# Design review: a helical minibinder for a Bacteroidota DUF2383 protein

The starting design was a 66-residue helical minibinder that sat with its first two helices against a DUF2383 domain-containing protein from Bacteroidota. All structures and outcomes described here were computed, and none came from an experiment.

Target sequence: MNNSSLAIKEIHNLILANYERMVAFEQAAFNAGTDSLTLYFEEKAAESERNIAELNDILGSVTAERFDIEKAAGKNMLGTSHLFTGQKNINTLLKHIQFLEKTVIAWYKTGMKNLKGLSLSITQLLSRHYTGLQASHIYVQNC

Starting design: SHEEQLIAYARRVLAAARTGNLPEVERAVRVAKMILRQAKLGGYPELEEVAAEVLEEVEELQRERQ

Predicted complex (target, then binder):
Amino acid sequence: MNNSSLAIKEIHNLILANYERMVAFEQAAFNAGTDSLTLYFEEKAAESERNIAELNDILGSVTAERFDIEKAAGKNMLGTSHLFTGQKNINTLLKHIQFLEKTVIAWYKTGMKNLKGLSLSITQLLSRHYTGLQASHIYVQNC
Amino acid sequence: SHEEQLIAYARRVLAAARTGNLPEVERAVRVAKMILRQAKLGGYPELEEVAAEVLEEVEELQRERQ
């Protein structure tokens, strides 16, 4: 597999990870129970949406093809349930988010390792995303 | 029901946006998009219709105030 194909695969995985994180935090926001938690979870969902946009920009620099997130997400790549509409138990949602974030963090570590040396701008972007993910993971653990 | 609560929430988001400043309208656009995504994922056509209508209106407010 050449370096371009490896980069595309890793970026696709990170886009999907952020998509699943975005959906999970949206559901948490709608079931949070307090205004302060609602706003925090909304901001984390928005963070993942911005991460996707930034990853799509990088993807556009290495391929002309756009990534169809919704089509790819149907494959359930993170092994998580995306059917949280109707889930009212915030503690169950938070446990799911904690598991999801551990998985997303691990995928970022893998991406930074596998793309090391291909592009400084890519690895710097992944590092910035990773820092934000670690912060939210600590926060959610202490909710 | 949870769907009814989200419909009511979507309508409150619109009401707040009508009197809000630009940052408040920008939040309303984001929240309306989030509600619409969840309605599609959950298969809630009434919520989807309401959220789409709210999104159109808050996006118009955003354009007017920019």
């Amino acid at each position: 597999m050449n370096n371009s194909s490896l980069a595309i695969k890793e970026i696709h995985n990170l886009i999907l990870a952020n998509y699943e994180r975005m959906v999970a935090f949206e559901q948490a926001a709608f079931n949070a129970g307090t205004d302060s938690l609602t706003l925090y979870f909304e901001e984390k969902a928005a963070e993942s949406e911005r991460n996707i946009a930034e990853l799509n920009d990088i993807l556009g620099s290495v391929t002309a093809e756009r990534f169809d997130i919704e089509k790819a997400a149907g494959k359930n790549m993170l092994g998580t349930s995306h059917l949280f509409t109707g889930q009212k138990n915030i503690n169950t949602l938070l446990k799911h988010i904690q598991f999801l974030e551990k998985t997303v963090i691990a995928w970022y570590k893998t991406g930074m390792k596998n793309l090391k040396g291909l592009s400084l701008s890519i690895t710097q972007l992944l590092s910035r995303h990773y820092t934000g993910l670690q912060a939210s993971h600590i926060y959610v653990q202490n909710c | 029901s949870h769907e009814e609560q989200l419909i009511a929430y979507a309508r409150r988001v619109l009401a707040a946006a009508r009197t809000g400043n630009l940052p408040e309208v920008e939040r309303a656009v984001r929240v309306a998009k989030m509600i619409l995504r969840q309605a599609k994922l959950g298969g809630y056509p009434e919520l989807e219709e309401v959220a789409a209508e709210v999104l159109e209106e808050v996006e118009e407010l955003q354009r007017e105030r920019q």

On binder helix 1, L6 and Y9 rested against target F30, Y9 hydrogen-bonded to target E42, and H2 lay by target G86 and K88. On helix 2, R27 formed a salt bridge with target E42, and R37 did so with E26 and E49. Binder M34, I35 and Q38 also met F30, with Q38 hydrogen-bonding to target E26, Q27 and the V23 backbone. Farther along, binder L41 touched target V23, and Y44 reached T85.

All mutations are in the binder. Each candidate was compared with the parent sequence, the leading design at that point.

## Candidate 1: R37F

R37F underperformed in silico. The arginine had lain along target M22 and E26 and paired with the carboxylates of E26 and E49. Phenylalanine offers bulk without charge, which probably explains why the complex could no longer be modelled reliably.

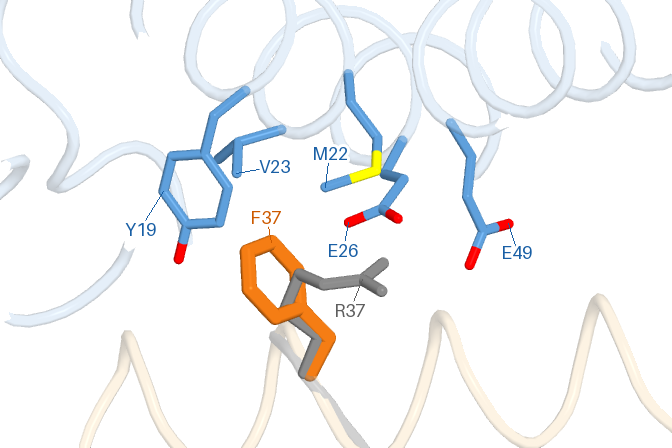
R37F overlaid on the parent's pose near target M22, E26 and E49, with the old side chain gray, the new one orange and target residues blue. The close-ups each come from a single predicted structure, whose polar contacts are dashed; the text goes by what most predictions agree on, which may be fewer bonds.

## Candidate 2: M34E/R37L

M34E/R37L was predicted to be harmful, and its placement became uncertain. Binder M34 had contacted target E26, F30 and E42, so a glutamate there would face like charges, while leucine could not keep the salt bridges of R37. Either change could have been responsible.

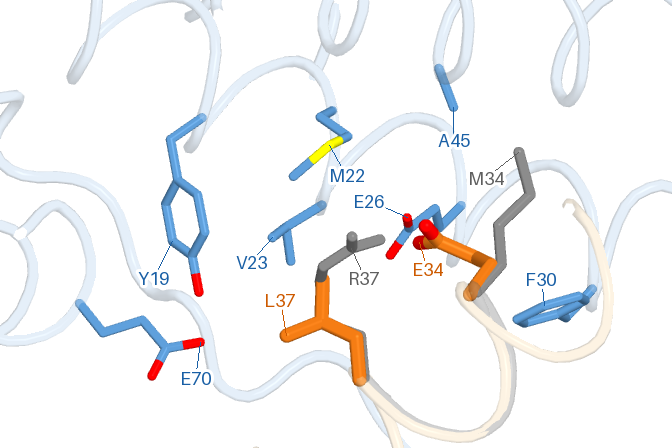
M34E/R37L superimposed on the parent's pose, with target M22, E26 and F30.

## Candidate 3: V31S

The V31S candidate underperformed its parent in silico. The valine, on helix 2, had only grazed target E42, yet serine left no dependable binding mode. So marginal a contact hardly explains this; valine may also have supported the binder's own packing.

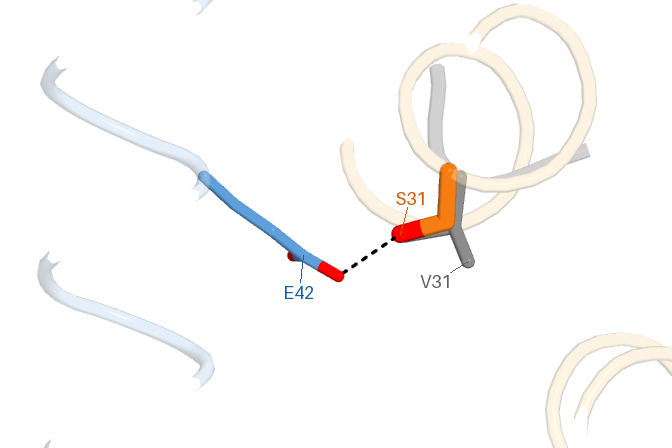
V31S beside target E42.

## Candidate 4: V58S

V58S was predicted to be helpful and entered the parent sequence. Neither valine nor serine at this helix 3 position made lasting contact with the target, so the interface offered no explanation for the gain.

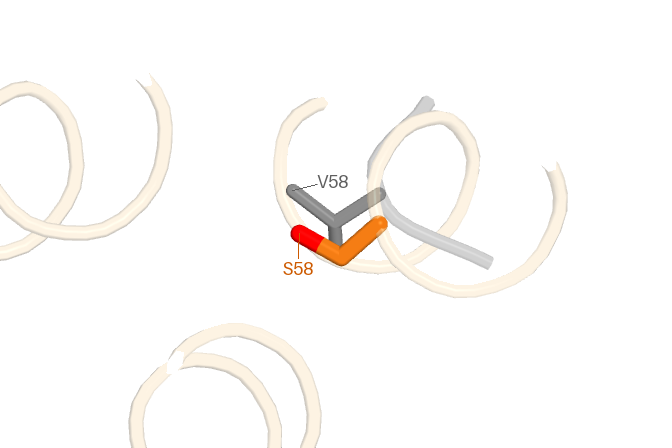
V58S, with no target residue near enough to draw.

## Candidate 5: L6D/G42M

Together, L6D/G42M were predicted to be very harmful. No trustworthy complex emerged. Binder L6 had leaned on target F30, whose nonpolar ring is a poor partner for aspartate. Binder G42, on helix 2, had made no regular target contact, but methionine could have contributed by adding bulk.

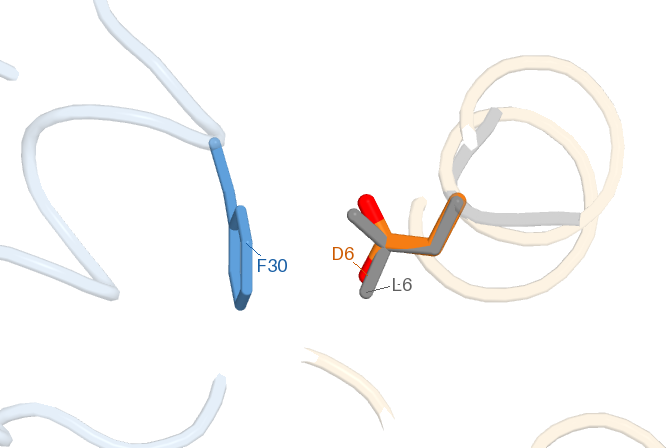
L6D placed on the parent's pose next to target F30.

## Candidate 6: Y9M/M34R

Y9M/M34R underperformed badly in silico, leaving the binder's position unresolved. Methionine lacks both the ring that Y9 set against target F30 and the hydroxyl suited to bonding with target E42. Arginine at binder position 34 might seem a match for the nearby glutamates, but any benefit was hidden in this combination.

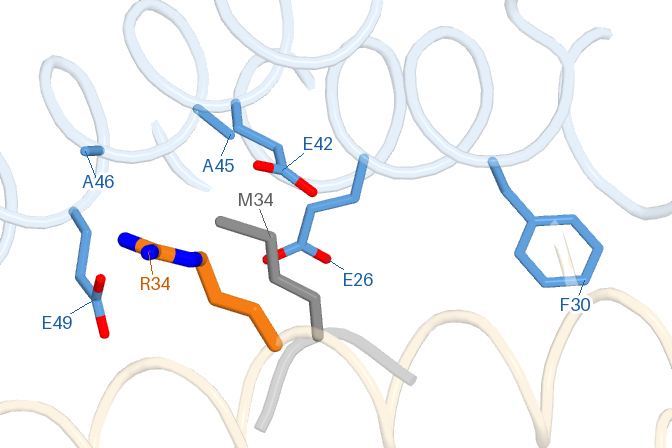
M34R among target E26, F30, E42 and E49.

## Candidate 7: I35V/L47A

I35V/L47A outperformed the parent by a wide margin in silico, and both mutations were kept. Shortening I35 to valine removed its contact with target F30, while position 47 on helix 3 stayed off the interface. Relative to the parent, binder H2 gained contact with target G86, and binder Q38 with target E26. The smaller side chains may have let the helices settle better, though their separate effects were unknown.

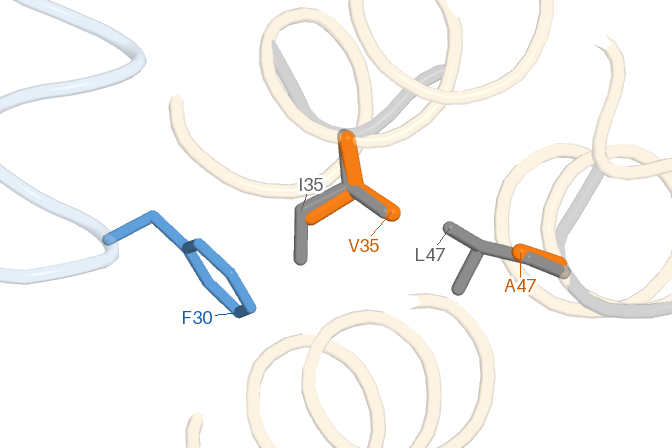
I35V/L47A, shown with target F30.

## Candidate 8: H2F/V31L

The prediction for H2F/V31L was strongly harmful. In the parent, binder H2 touched target F30 and G86, and binder V31 sat against target E42. With both enlarged, the binder could not be placed with any certainty. Crowding at either site was a possible cause.

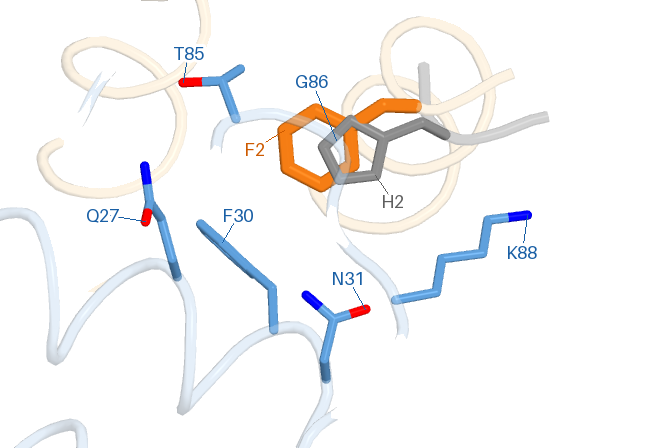
H2F near target F30, G86 and K88.

## Candidate 9: H2E/Q5K

H2E/Q5K outperformed the parent in silico and was carried forward. Both helix 1 residues had touched target F30, and H2 had also met G86. The new E2 merely brushed target Q27 and K88, whereas K5 hydrogen-bonded to target N31. Polar side chains may suit this rim of the site, but the gain could not be assigned to either mutation.

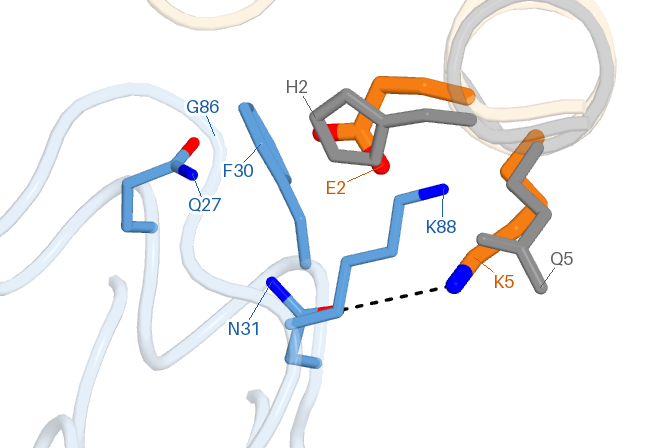
H2E/Q5K with target Q27, F30, N31 and K88.

## Candidate 10: G42E

On its own, G42E was predicted to be severely harmful. The binder's glycine had no persistent target contact, yet glutamate left the docking in doubt. Lost contacts could not account for that. Since methionine here had also been part of a poor candidate, the end of helix 2 may need glycine's small size or backbone freedom.

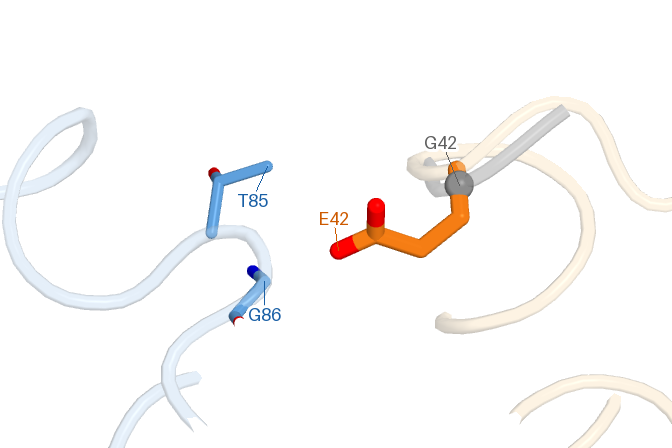
G42E overlaid on the parent's pose near target T85 and G86.

## Candidate 11: R37V

R37V heavily underperformed in silico and gave no credible pose. Valine is too short to follow arginine along target M22 and E26, and it cannot form salt bridges with E26 and E49. With both a large and a small hydrophobic residue faring poorly, the missing charge was the likeliest common cause.

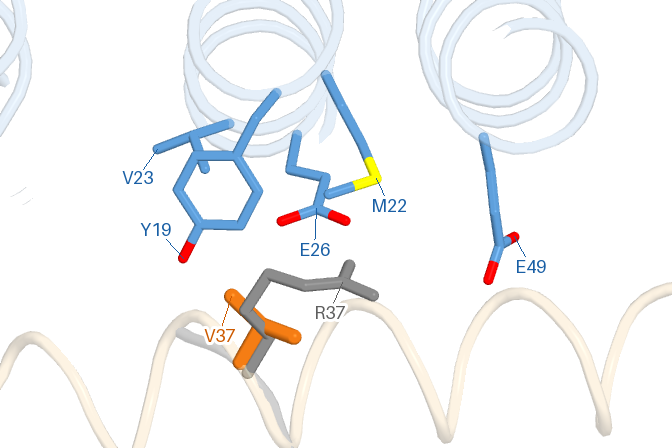
R37V set on the parent's pose, facing target M22, E26 and E49.

## Candidate 12: L6W/R37N

L6W/R37N was predicted to do considerable harm, and the modelled complex was unreliable. Tryptophan put a much larger group where leucine had met target F30. Asparagine, although polar, lacks the reach and charge that R37 brought to target E26 and E49. That loss might have sufficed, so tryptophan could not be judged separately.

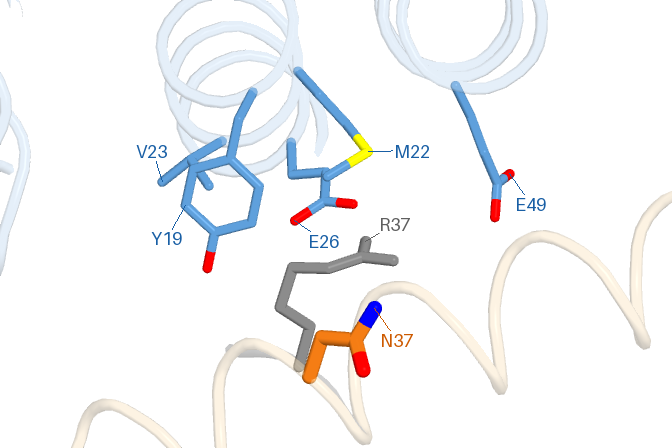
R37N superimposed on the parent's pose near target M22, E26 and E49.

## Candidate 13: E2N/L41Y

In silico, E2N/L41Y underperformed. Binder position 2 remained peripheral, skimming target F30 and K88. Tyrosine gave up the contact of L41 with target V23 for a faint one with Y19.

Binder R30 reached target A46 and binder K33 paired with target E49, but V31 and M34 lost target E42, and R37 lost its packing against target E26. The new contacts apparently did not repay the old ones.

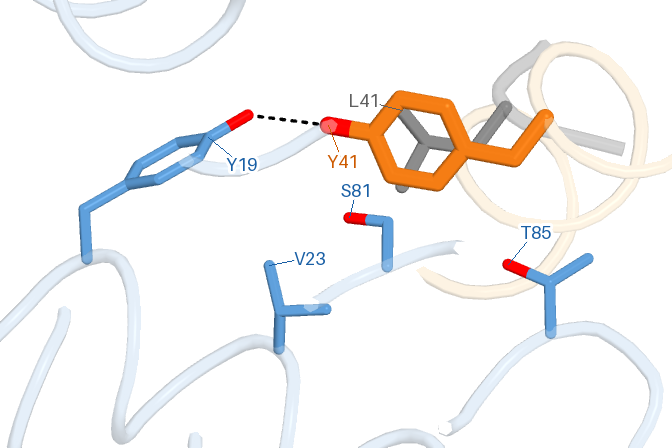
L41Y with target Y19 and V23.

## Candidate 14: M34W

M34W was predicted to be harmful. Methionine had lain against target E26 and E42, whereas tryptophan spread across V23, E26, Q27 and F30, and the binder shifted.

Binder E2 gained a salt bridge to target K88, Y9 a hydrogen bond to target E26, and R27 packing against target E42. Meanwhile Y9, R27 and V31 lost target T38, L39 and E42, respectively. The broad ring seemed to gain its contacts at the expense of the overall fit.

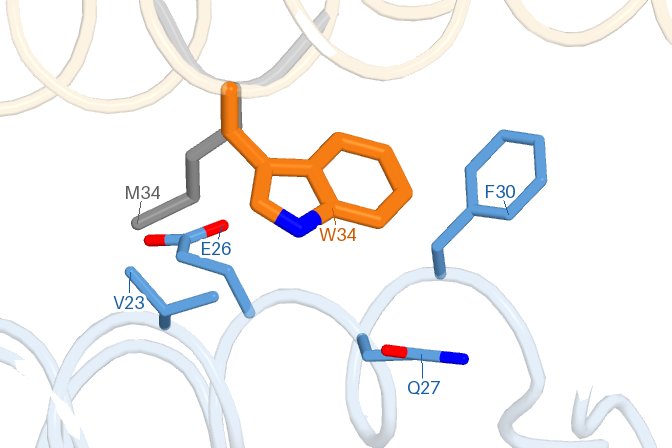
M34W with target V23, E26, Q27 and F30, the old binder overlaid on the new pose.

## Candidate 15: K33P/R37M

K33P/R37M fell far behind the parent, underperforming in silico with no well-defined binding mode. Binder K33 had no stable target contact, but proline tends to disrupt the middle of a helix. Methionine approaches arginine's length without its charge for target E26 and E49. Both were plausible liabilities.

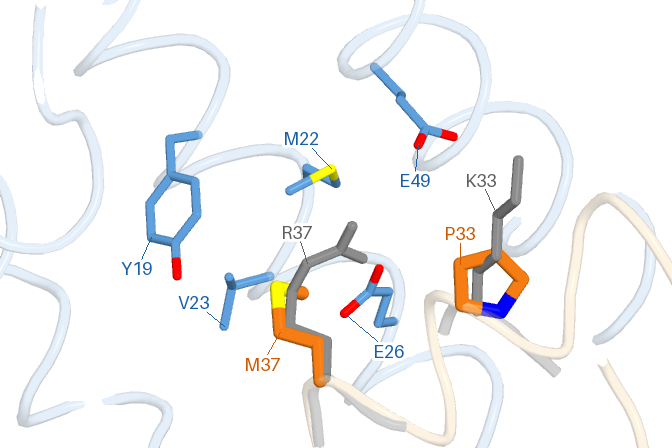
K33P/R37M placed on the parent's pose, with target M22, E26 and E49.

## Candidate 16: R27H/V35Y

R27H/V35Y was predicted to be highly harmful, and no convincing arrangement was found. Binder R27 had rested on target L39 and formed a salt bridge with target E42, a role ill suited to the shorter, mostly neutral histidine. Tyrosine added bulk where V35 had stayed clear of the target. Their effects could not be separated.

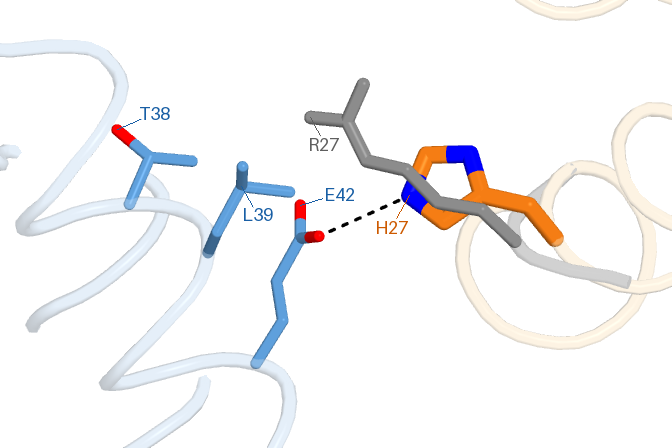
R27H near target T38, L39 and E42.

## Candidate 17: Q38F

The single mutation Q38F underperformed in silico. Phenylalanine still lay against target E26 and Q27 but could not make glutamine's hydrogen bonds to E26 and the V23 backbone. Binder R30 gained target A46, while V31 and M34 lost target E42 and R37 lost target M22. The amide probably helped hold helix 2 in register.

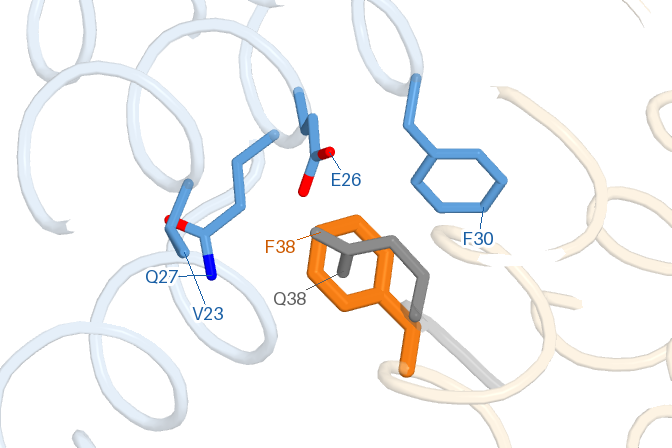
Q38F beside target V23, E26, Q27 and F30.

## Candidate 18: Y9L

Y9L was predicted to be very harmful. Leucine kept the contact with target F30 but lost tyrosine's contact with T38 and its hydrogen bond to E42. Binder M34 also left target E42, and Q38 lost its bond to the target V23 backbone. Hydrophobic contact alone appeared insufficient here, consistent with the earlier candidate containing Y9M.

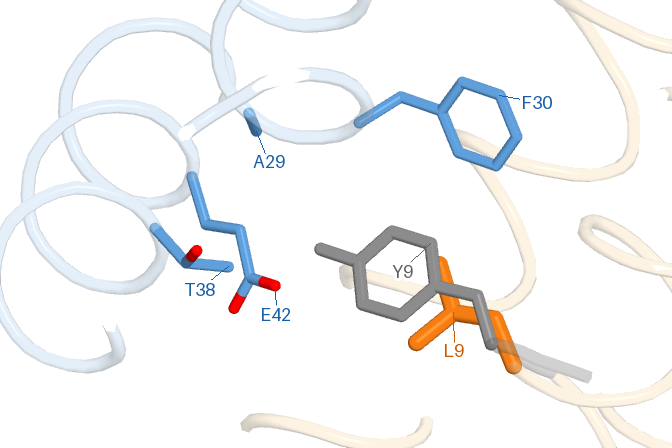
Y9L with target F30, T38 and E42.

## Candidate 19: L6M

L6M underperformed the parent in silico. Both side chains rested against target F30, so the contacts did not explain the difference. Branched leucine may fit the ring more snugly than flexible methionine.

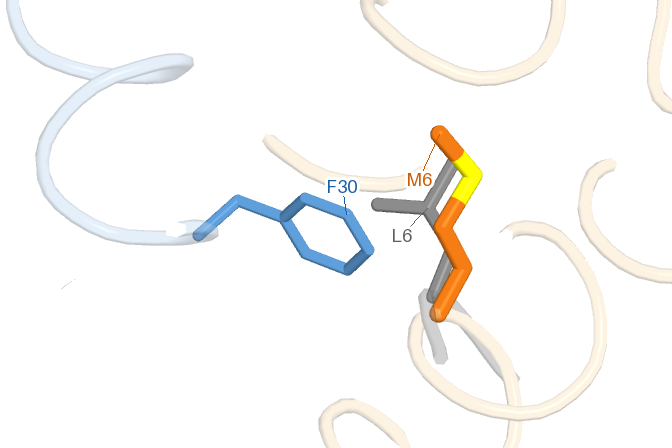
L6M next to target F30.

## The final design and the target's preferences

The best design was candidate 9, carrying H2E/Q5K/I35V/L47A/V58S. It greatly outperformed the starting design in silico, and its interface was predicted with confidence.

Final design: SEEEKLIAYARRVLAAARTGNLPEVERAVRVAKMVLRQAKLGGYPEAEEVAAEVLEESEELQRERQ

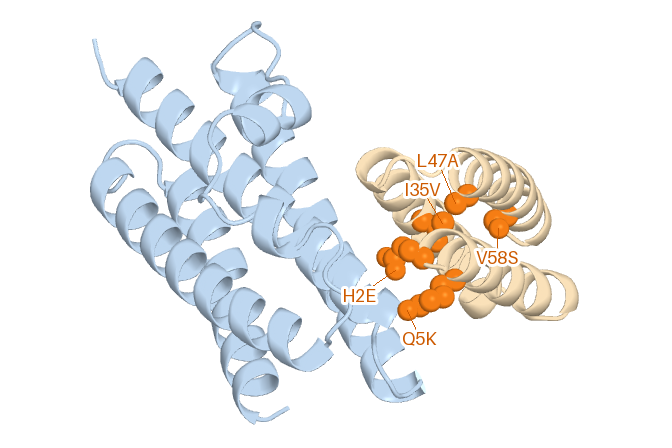
The final complex, with the target pale blue, the binder pale orange and side chains changed from the start shown as orange spheres.

The predictions favored long, positively charged side chains opposite the target's glutamates: binder R37 for E26 and E49, and binder R27 for E42. The evidence was firmer for R37, which was also mutated alone. They favored side chains combining packing with hydrogen bonding at binder Y9, against target F30, T38 and E42, and at binder Q38, against target E26, Q27 and the V23 backbone.

Around these, the models preferred moderately sized nonpolar residues: binder L6 on target F30, V31 on E42, M34 on E26 and E42, and, less certainly, L41 on V23. At the rim, binder E2 and K5 were favored as a pair, with K5 bonding to target N31. Smaller residues were favored at binder position 58 and jointly at 35 and 47, although these lay off the final interface.

The predictions argued against trading the binder's charged or hydrogen-bonding anchors for hydrophobic residues, putting a bulky ring at position 34, or replacing its G42 with glutamate. New contacts did not make up for disturbing the existing ones around target E26 and E42.